Biochemist: The target is a bacterial HxlR family transcriptional regulator: MCRPPAVVVLSELPGRPCSIAAALEVVGDRWALLAVREVHLGAHRFSDVLAGTGAPRDRLAARLKDLVAAGVLERRPYQDAPPRSDHHLTEAGRELVPVLAALRTWGRRWAVEDEDASTG

The starting binder is a nanobody, numbered sequentially along its chain: DVQLVESGGGLVQPGGSLRLSCAYSGSTSGIIFMDWYRQAPGKERELVAGIFIGSTDYADSTNYADSVKGRFTISRDSAKNTVYLQMNSLKPEDTAVYYCNAEVVRGKKYYDYWGQGTQVTVSS

Modelled complex:
Amino acid sequence: MCRPPAVVVLSELPGRPCSIAAALEVVGDRWALLAVREVHLGAHRFSDVLAGTGAPRDRLAARLKDLVAAGVLERRPYQDAPPRSDHHLTEAGRELVPVLAALRTWGRRWAVEDEDASTG
Amino acid sequence: DVQLVESGGGLVQPGGSLRLSCAYSGSTSGIIFMDWYRQAPGKERELVAGIFIGSTDYADSTNYADSVKGRFTISRDSAKNTVYLQMNSLKPEDTAVYYCNAEVVRGKKYYDYWGQGTQVTVSS
């Protein structure tokens, strides 16, 4: 059985109840999606995700906890003393990667100054 | 640095097929996106298809412009350091110079590499 996602009750959302709003309850913090990006790129340990996101430590810890609770990430223990875990994408997490690609396409066109130092 | 060399362009009749190749070489660590763009005369360069490269633990994620979905397929052969664009059911509107692009991040430095392009012409 797949890890269950966090349940978002649509009628309890502020404003229009919709699946976009439900998704944003899970990934609406910029550190959440950036953490998914880092795991996709191979950052599994907390310290590697921290370095890749540049997030404040406590913010990232909270976001990773929420992503695990929502079934976007899963923890895999790799050490018992002291206990340490890696983070890995679940099926739900892997389905966010195309969302990141869409954000990148939009960001490259509309949010980033045209920087092409390697243009010949 | 990353060098990108496109090949496989040419003249083809409507409905035909071409396969473009982009060989990448040099310091290829840190490549996170590999894309095909195209530019027709008098138009802005536009994304055609892209790959968001995953680590060895995860499959690459591919994406496509609406105008090419179902007709074009992007793929990567990491053993050959090559990205492909298989173009089927070609239309005159696909006529453009096609460019390979690599987006690379190393530490806090961002690099954007482009090939020189390969011409695709779809005409009767």
């Amino acid at each position: 059985m797949c890890r269950p996602p966090a349940v978002v009750v649509l009628s309890e959302l502020p404003g229009r109840p919709c699946s976009i709003a439900a998704a944003l309850e899970v990934v609406g913090d910029r550190w959440a999606l950036l953490a998914v990006r880092e795991v996709h790129l191979g950052a599994h340990r907390f310290s590697d995700v921290l370095a890749g996101t540049g997030a404040p430590r406590d913010r990232l810890a909270a976001r990773l906890k929420d992503l695990v609770a929502a079934g976007v990430l899963e923890r895999r223990p790799y050490q018992d003393a002291p206990p340490r875990s890696d983070h890995h994408l679940t099926e739900a997490g892997r389905e966010l990667v195309p969302v990141l690609a869409a954000l990148r396409t939009w960001g490259r066109r509309w949010a980033v100054e045209d920087e092409d130092a390697s243009t010949g | 640095d990353v060098q990108l060399v496109e090949s496989g362009g040419g003249l083809v009749q409507p409905g035909g097929s071409l396969r473009l190749s982009c060989a990448y070489s040099g310091s290829t660590s840190g490549i996170i996106f590999m894309d095909w763009y195209r530019q027709a005369p008098g138009k802005e360069r536009e994304l055609v298809a892209g790959i968001f490269i995953g680590s060895t633990d995860y499959a690459d994620s591919t994406n496509y412009a609406d105008s090419v979905k179902g007709r074009f397929t992007i793929s990567r052969d990491s053993a050959k350091n090559t990205v492909y664009l298989q173009m089927n059911s070609l239309k005159p509107e696909d006529t453009a110079v096609y460019y390979c692009n690599a987006e690379v991040v190393r530490g806090k430095k961002y690099y954007d590499y482009w090939g020189q392009g390969t011409q695709v012409t779809v005409s009767s």

Structural biologist: All structures and binding effects here are predicted, not measured.

Biochemist: What does the binder edit S55W do?

Structural biologist: Computed binding goes down sharply. S55, in CDR2, makes a backbone-to-backbone hydrogen bond with target H40. Tryptophan loses that bond and only grazes target L41, so its bulk probably keeps the loop from settling against the target. The starting design remains the baseline.

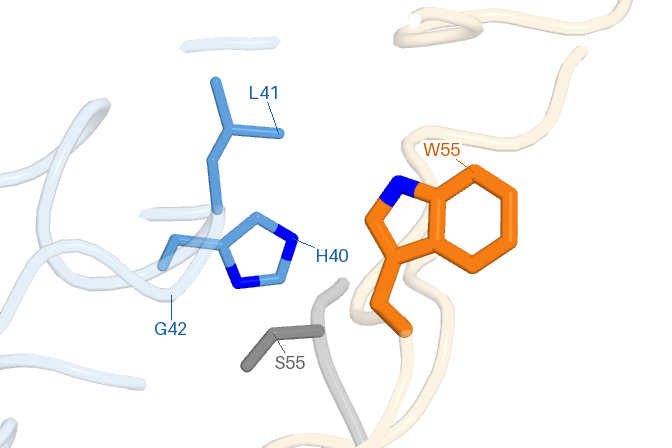
S55W is shown with the old side chain in gray, the new one in orange, and target H40, L41 and G42 in blue. The close-ups each come from a single predicted structure, whose polar contacts are dashed; the description keeps to bonds found in a majority of the models.

Biochemist: And S55N, at the same position?

Structural biologist: Computed binding goes down, though less steeply. Asparagine rests against target L41 and G42, but the backbone bond to H40 is again missing. Even a modestly larger side chain seems to fit less well, and serine stays.

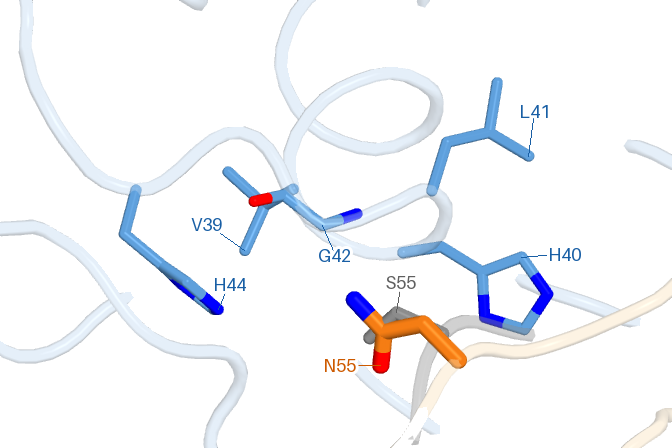
S55N is shown with target H40, L41 and G42.

Biochemist: What about Y58L, further along CDR2?

Structural biologist: Computed binding goes down a long way. The tyrosine nestles among target V39, H40, H44, L89 and R94 and hydrogen-bonds to the L89 backbone. Leucine keeps only the H40 contact, and binder D57 loses its hydrogen bond to target H44. Leucine presumably cannot replace the broad ring and polar tip, so tyrosine is retained.

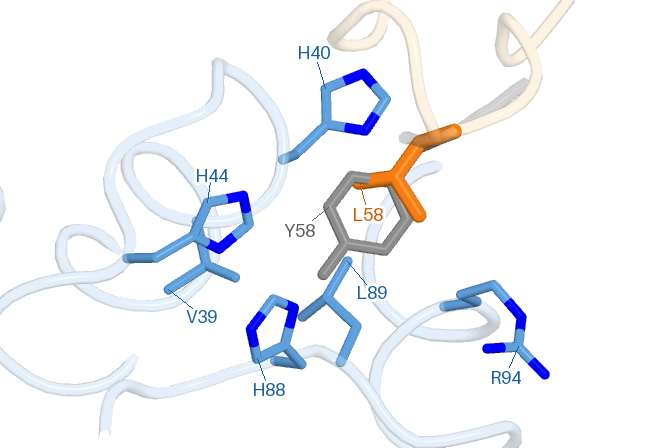
Y58L is shown among target V39, H40, H44, L89 and R94.

Biochemist: How does D57E fare next door?

Structural biologist: Computed binding goes up, and this mutant becomes the baseline. Aspartate hydrogen-bonds to target H44. Glutamate does too, while adding a hydrogen bond to target H88 and a salt bridge with R76. The extra methylene likely brings the carboxylate within reach of those partners. Elsewhere, binder framework residue E44 loses its salt bridge with target R109.

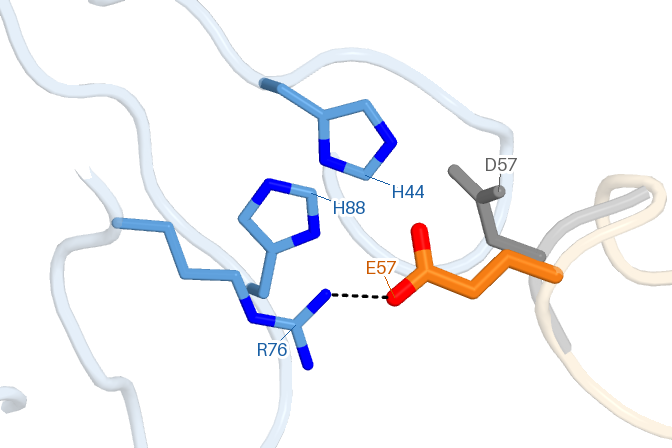
D57E is shown with target H44, R76 and H88.

Biochemist: What happens with F33W/D35E/N101D?

Structural biologist: Computed binding goes down markedly, and none of these edits is kept. In CDR1, W33 keeps phenylalanine's contact with target R104 and adds A101, while E35 preserves the salt bridges to target R104 and R108. In CDR3, D101 turns a hydrogen bond with R108 into a salt bridge. Binder F52, however, loses target A101. Crowding is possible, but the contacts do not clearly explain so large a drop or single out an edit.

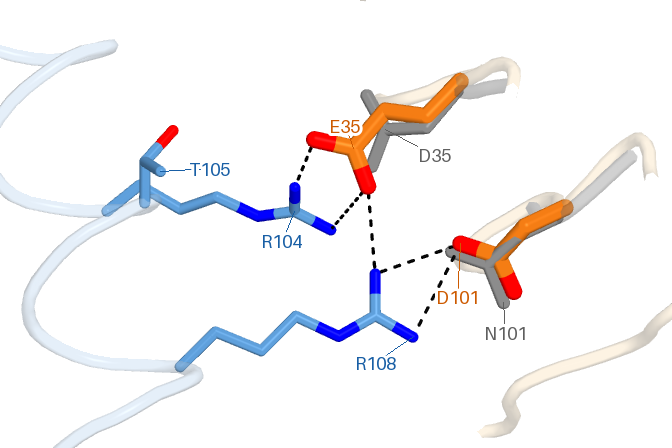
D35E/N101D is shown with target R104, T105 and R108.

Biochemist: And the combination F33G/D112L/Y113P?

Structural biologist: Here computed binding goes up, so all three edits join the baseline. Glycine gives up most of the ring's contact with target R104. In CDR3, L112 lies against target R108 where aspartate formed a salt bridge, and position 113 has no lasting target contact before or after. Binder F52 gains contact with R104, and binder N63 hydrogen-bonds to target T105, while binder E103 loses its packing and salt bridge with R108. The surface may settle differently around these arginines, but no edit can be credited alone.

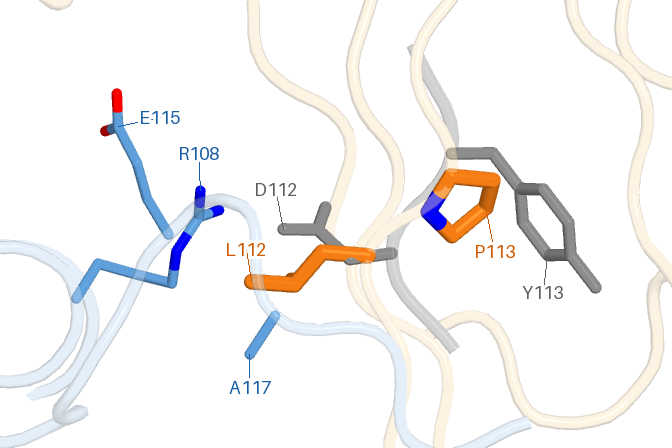
D112L/Y113P is shown with target R108, E115 and A117.

Biochemist: What does Y110W do in CDR3?

Structural biologist: Computed binding holds about level, and the baseline stands. Either ring lies against target V112, though tryptophan lacks tyrosine's backbone hydrogen bond to target T119. Binder S61 picks up target V97, while binder F52 lets go of R104. These changes may roughly cancel.

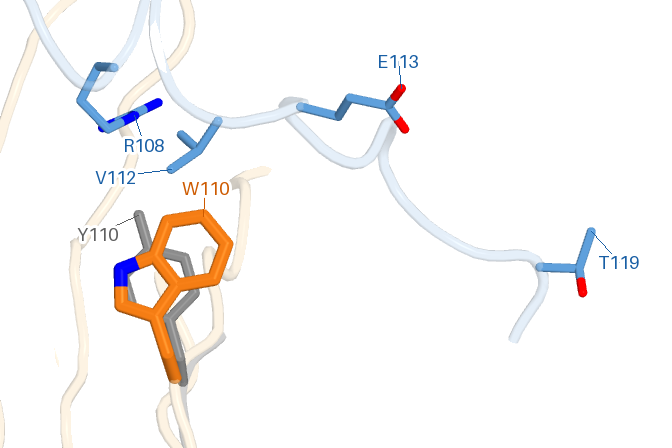
Y110W is shown with target R108, V112, E113 and T119.

Biochemist: Back in CDR2, how about S55Q?

Structural biologist: With glutamine, computed binding goes down. It keeps serine's backbone bond to target H40 and adds contact with L41, and binder I53 gains a backbone hydrogen bond to H40. Those contacts do not explain the loss. Serine stays, and since tryptophan, asparagine and glutamine all do worse, small size may be what matters.

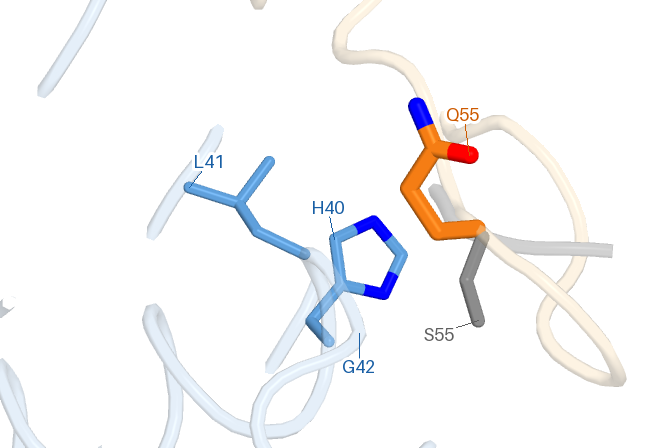
S55Q is shown beside target H40, L41 and G42.

Biochemist: What comes of I53R in the same loop?

Structural biologist: Computed binding goes up, making this mutant the baseline. Isoleucine only brushes target H40 and L41, whereas R53 makes a backbone hydrogen bond to H40. Binder I51 gains a backbone hydrogen bond to target R104, and binder S55 gains a hydrogen bond to the H40 backbone and contact with L41. In exchange, binder I32, F52 and G54 lose interactions with target L41, R104 and H40, respectively. The arginine forms no salt bridge, so the benefit may come from how the loop sits.

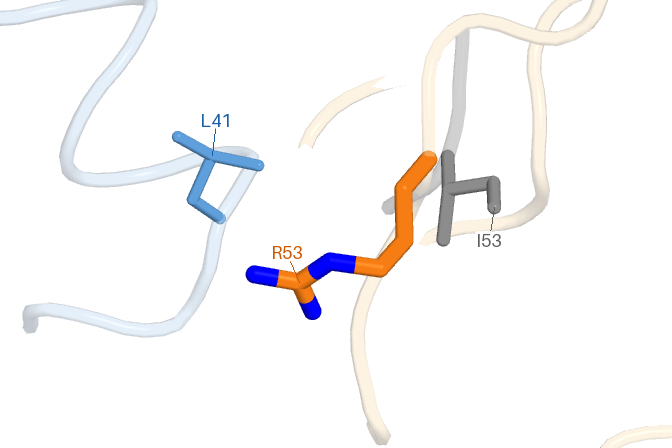
I53R is shown with target L41.

Biochemist: What about G33F/E57D/L112D, which restores the starting residues at those positions?

Structural biologist: Computed binding goes down steeply, so the baseline is unchanged. F33 regains fuller contact with target R104, and D112 replaces leucine's packing with a salt bridge to target R108. D57 trades target R76 and H88 for H44. Binder I32 and F52 gain contact with target L41, and binder E103 bridges to R108, but binder I51 loses its bond to R104. Given the D57E result, shortening residue 57 probably contributes, though its share is unknown.

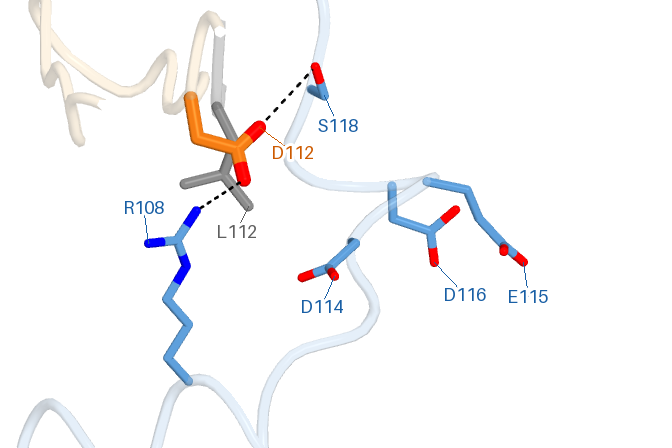
L112D is shown with target R108, D114, E115 and D116.

Biochemist: How does E103W in CDR3 turn out?

Structural biologist: It sends computed binding far down. Glutamate lies against target R104 and R108 and forms a salt bridge with R104. Tryptophan touches target R108 and V112 but abandons R104. An aromatic surface seems a poor substitute for an acid beside these arginines, and glutamate is kept.

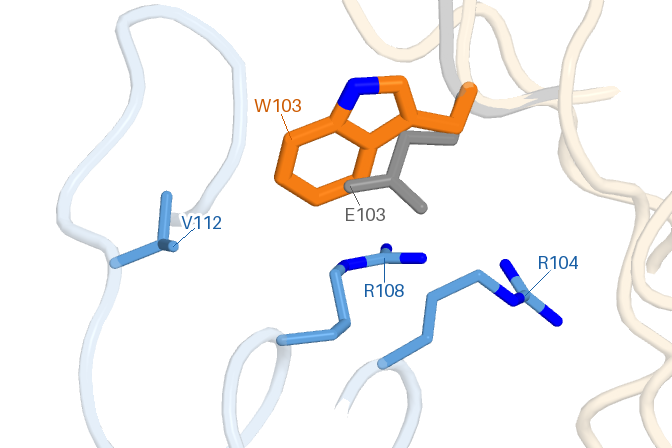
E103W is shown with target R104, R108 and V112.

Biochemist: And Y111G, also in CDR3?

Structural biologist: Computed binding is essentially unchanged. Neither tyrosine nor glycine makes a persistent target contact, which suggests the ring adds little to the interface. The baseline keeps its tyrosine.

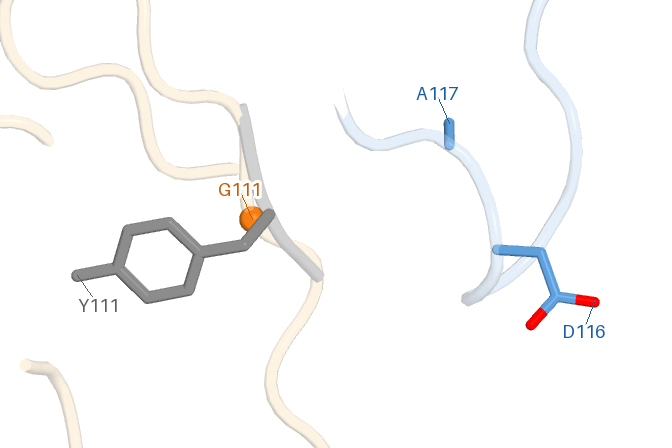
Y111G is shown with target D116 and A117.

Biochemist: What is the effect of E57N?

Structural biologist: Computed binding goes down. Asparagine hydrogen-bonds to target H44, as aspartate does, but gives up glutamate's salt bridge with target R76 and hydrogen bond to H88. Both shorter residues miss those partners, so the site appears to need reach as well as charge. Glutamate stays.

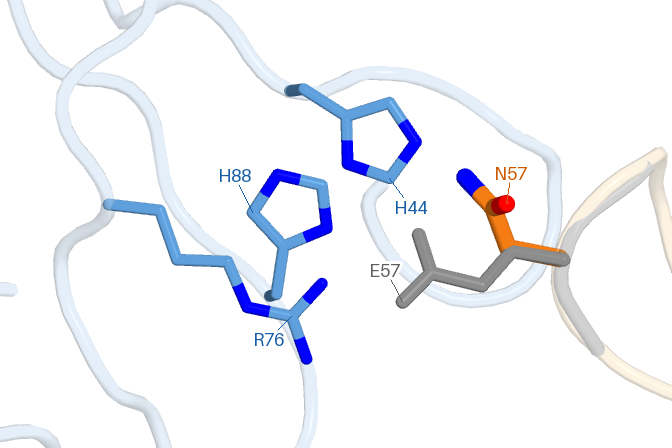
E57N is shown with target H44, R76 and H88.

Biochemist: What does G54D do in CDR2?

Structural biologist: Computed binding goes down by a wide margin, and glycine remains. Aspartate presses against target H40, which glycine only skims. Meanwhile, binder I51 loses its backbone bond to target R104, and binder Y58 loses target V39 and H44. Adding a side chain here may distort the loop and displace its neighbours.

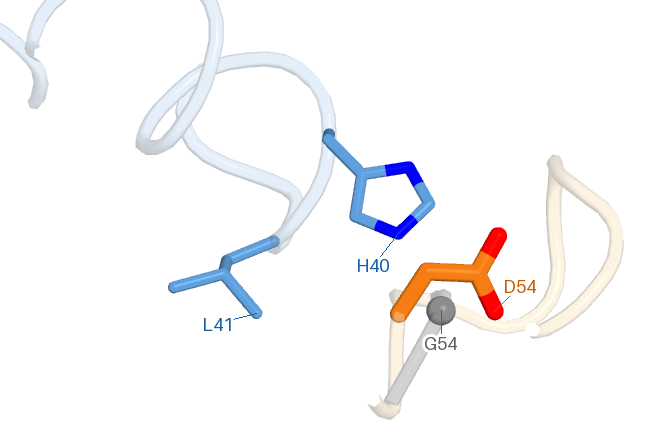
G54D is shown beside target H40 and L41.

Biochemist: And F52Q/Y110V/L112K?

Structural biologist: For this mutant, computed binding goes down heavily, and the edits are dropped. F52, in CDR2, sits against target H40, V97, L100 and A101, a largely hydrophobic patch that glutamine leaves for R104. V110 loses target V112 and just grazes D116. K112 replaces leucine's packing with a positive charge near target R108.

Binder I51 and R53 also lose their backbone bonds, and binder E103 its packing against R104, although binder Y37 gains contact with R108 and binder A59 a backbone bond to H40. Lost hydrophobic contact and charge repulsion are both plausible causes, but they cannot be separated.

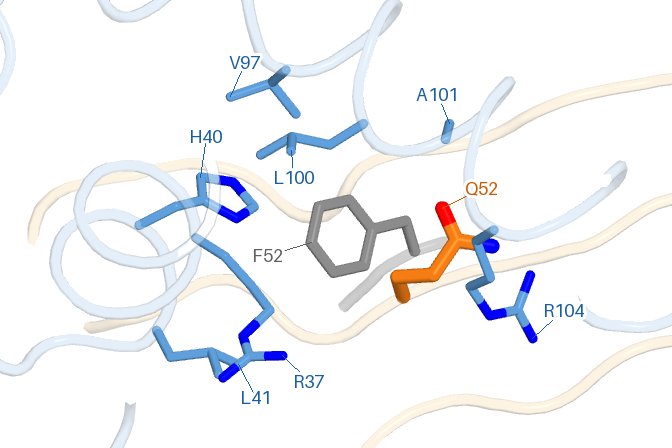
F52Q is shown with target H40, V97, L100, A101 and R104.

Biochemist: Which design is best overall?

Structural biologist: The one carrying F33G/I53R/D57E/D112L/Y113P. Its computed binding is far above that of the starting design, and its interface is predicted with confidence.

Its sequence is: DVQLVESGGGLVQPGGSLRLSCAYSGSTSGIIGMDWYRQAPGKERELVAGIFRGSTEYADSTNYADSVKGRFTISRDSAKNTVYLQMNSLKPEDTAVYYCNAEVVRGKKYYLPWGQGTQVTVSS

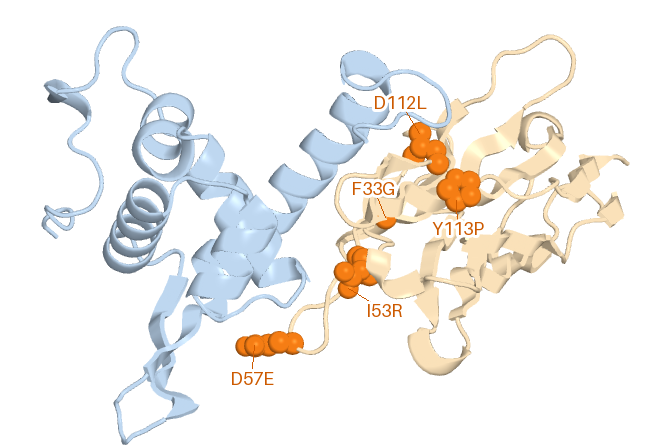
The whole final complex is shown with the target in pale blue, the binder in pale orange, and side chains that differ from the start as orange spheres.

Biochemist: So what does this target want from a binder?

Structural biologist: The predictions favor a CDR2 whose backbone hydrogen-bonds to target H40 and R104, anchored by aromatic side chains. Binder Y58 fills the site around target V39, H44 and L89. Binder F52 covers target V97, L100 and A101, though it is never edited alone. Binder position 57 does best with a long acid that reaches target R76 and H88, alongside arginine at 53, glycine at 54 and a small serine at 55.

Around target R104 and R108, they favor a mix of binder side chains: acids at D35 and E103, hydrogen bonding from Y37 and N101, and nonpolar contact from L112. That leucine is supported only together with G33 and P113. Either tyrosine or tryptophan at binder 110 serves against target V112, while 111 tolerates losing its ring.

On the binder, the predictions argue against larger side chains at 54 or 55, shorter ones at 57, leucine at 58 and tryptophan in place of the acid at 103. Less certainly, they disfavor a polar residue at 52 and a positive charge at 112. Extra salt bridges to target R108 do not guarantee better computed binding, so each edit is best judged together with what its neighbours gain or lose.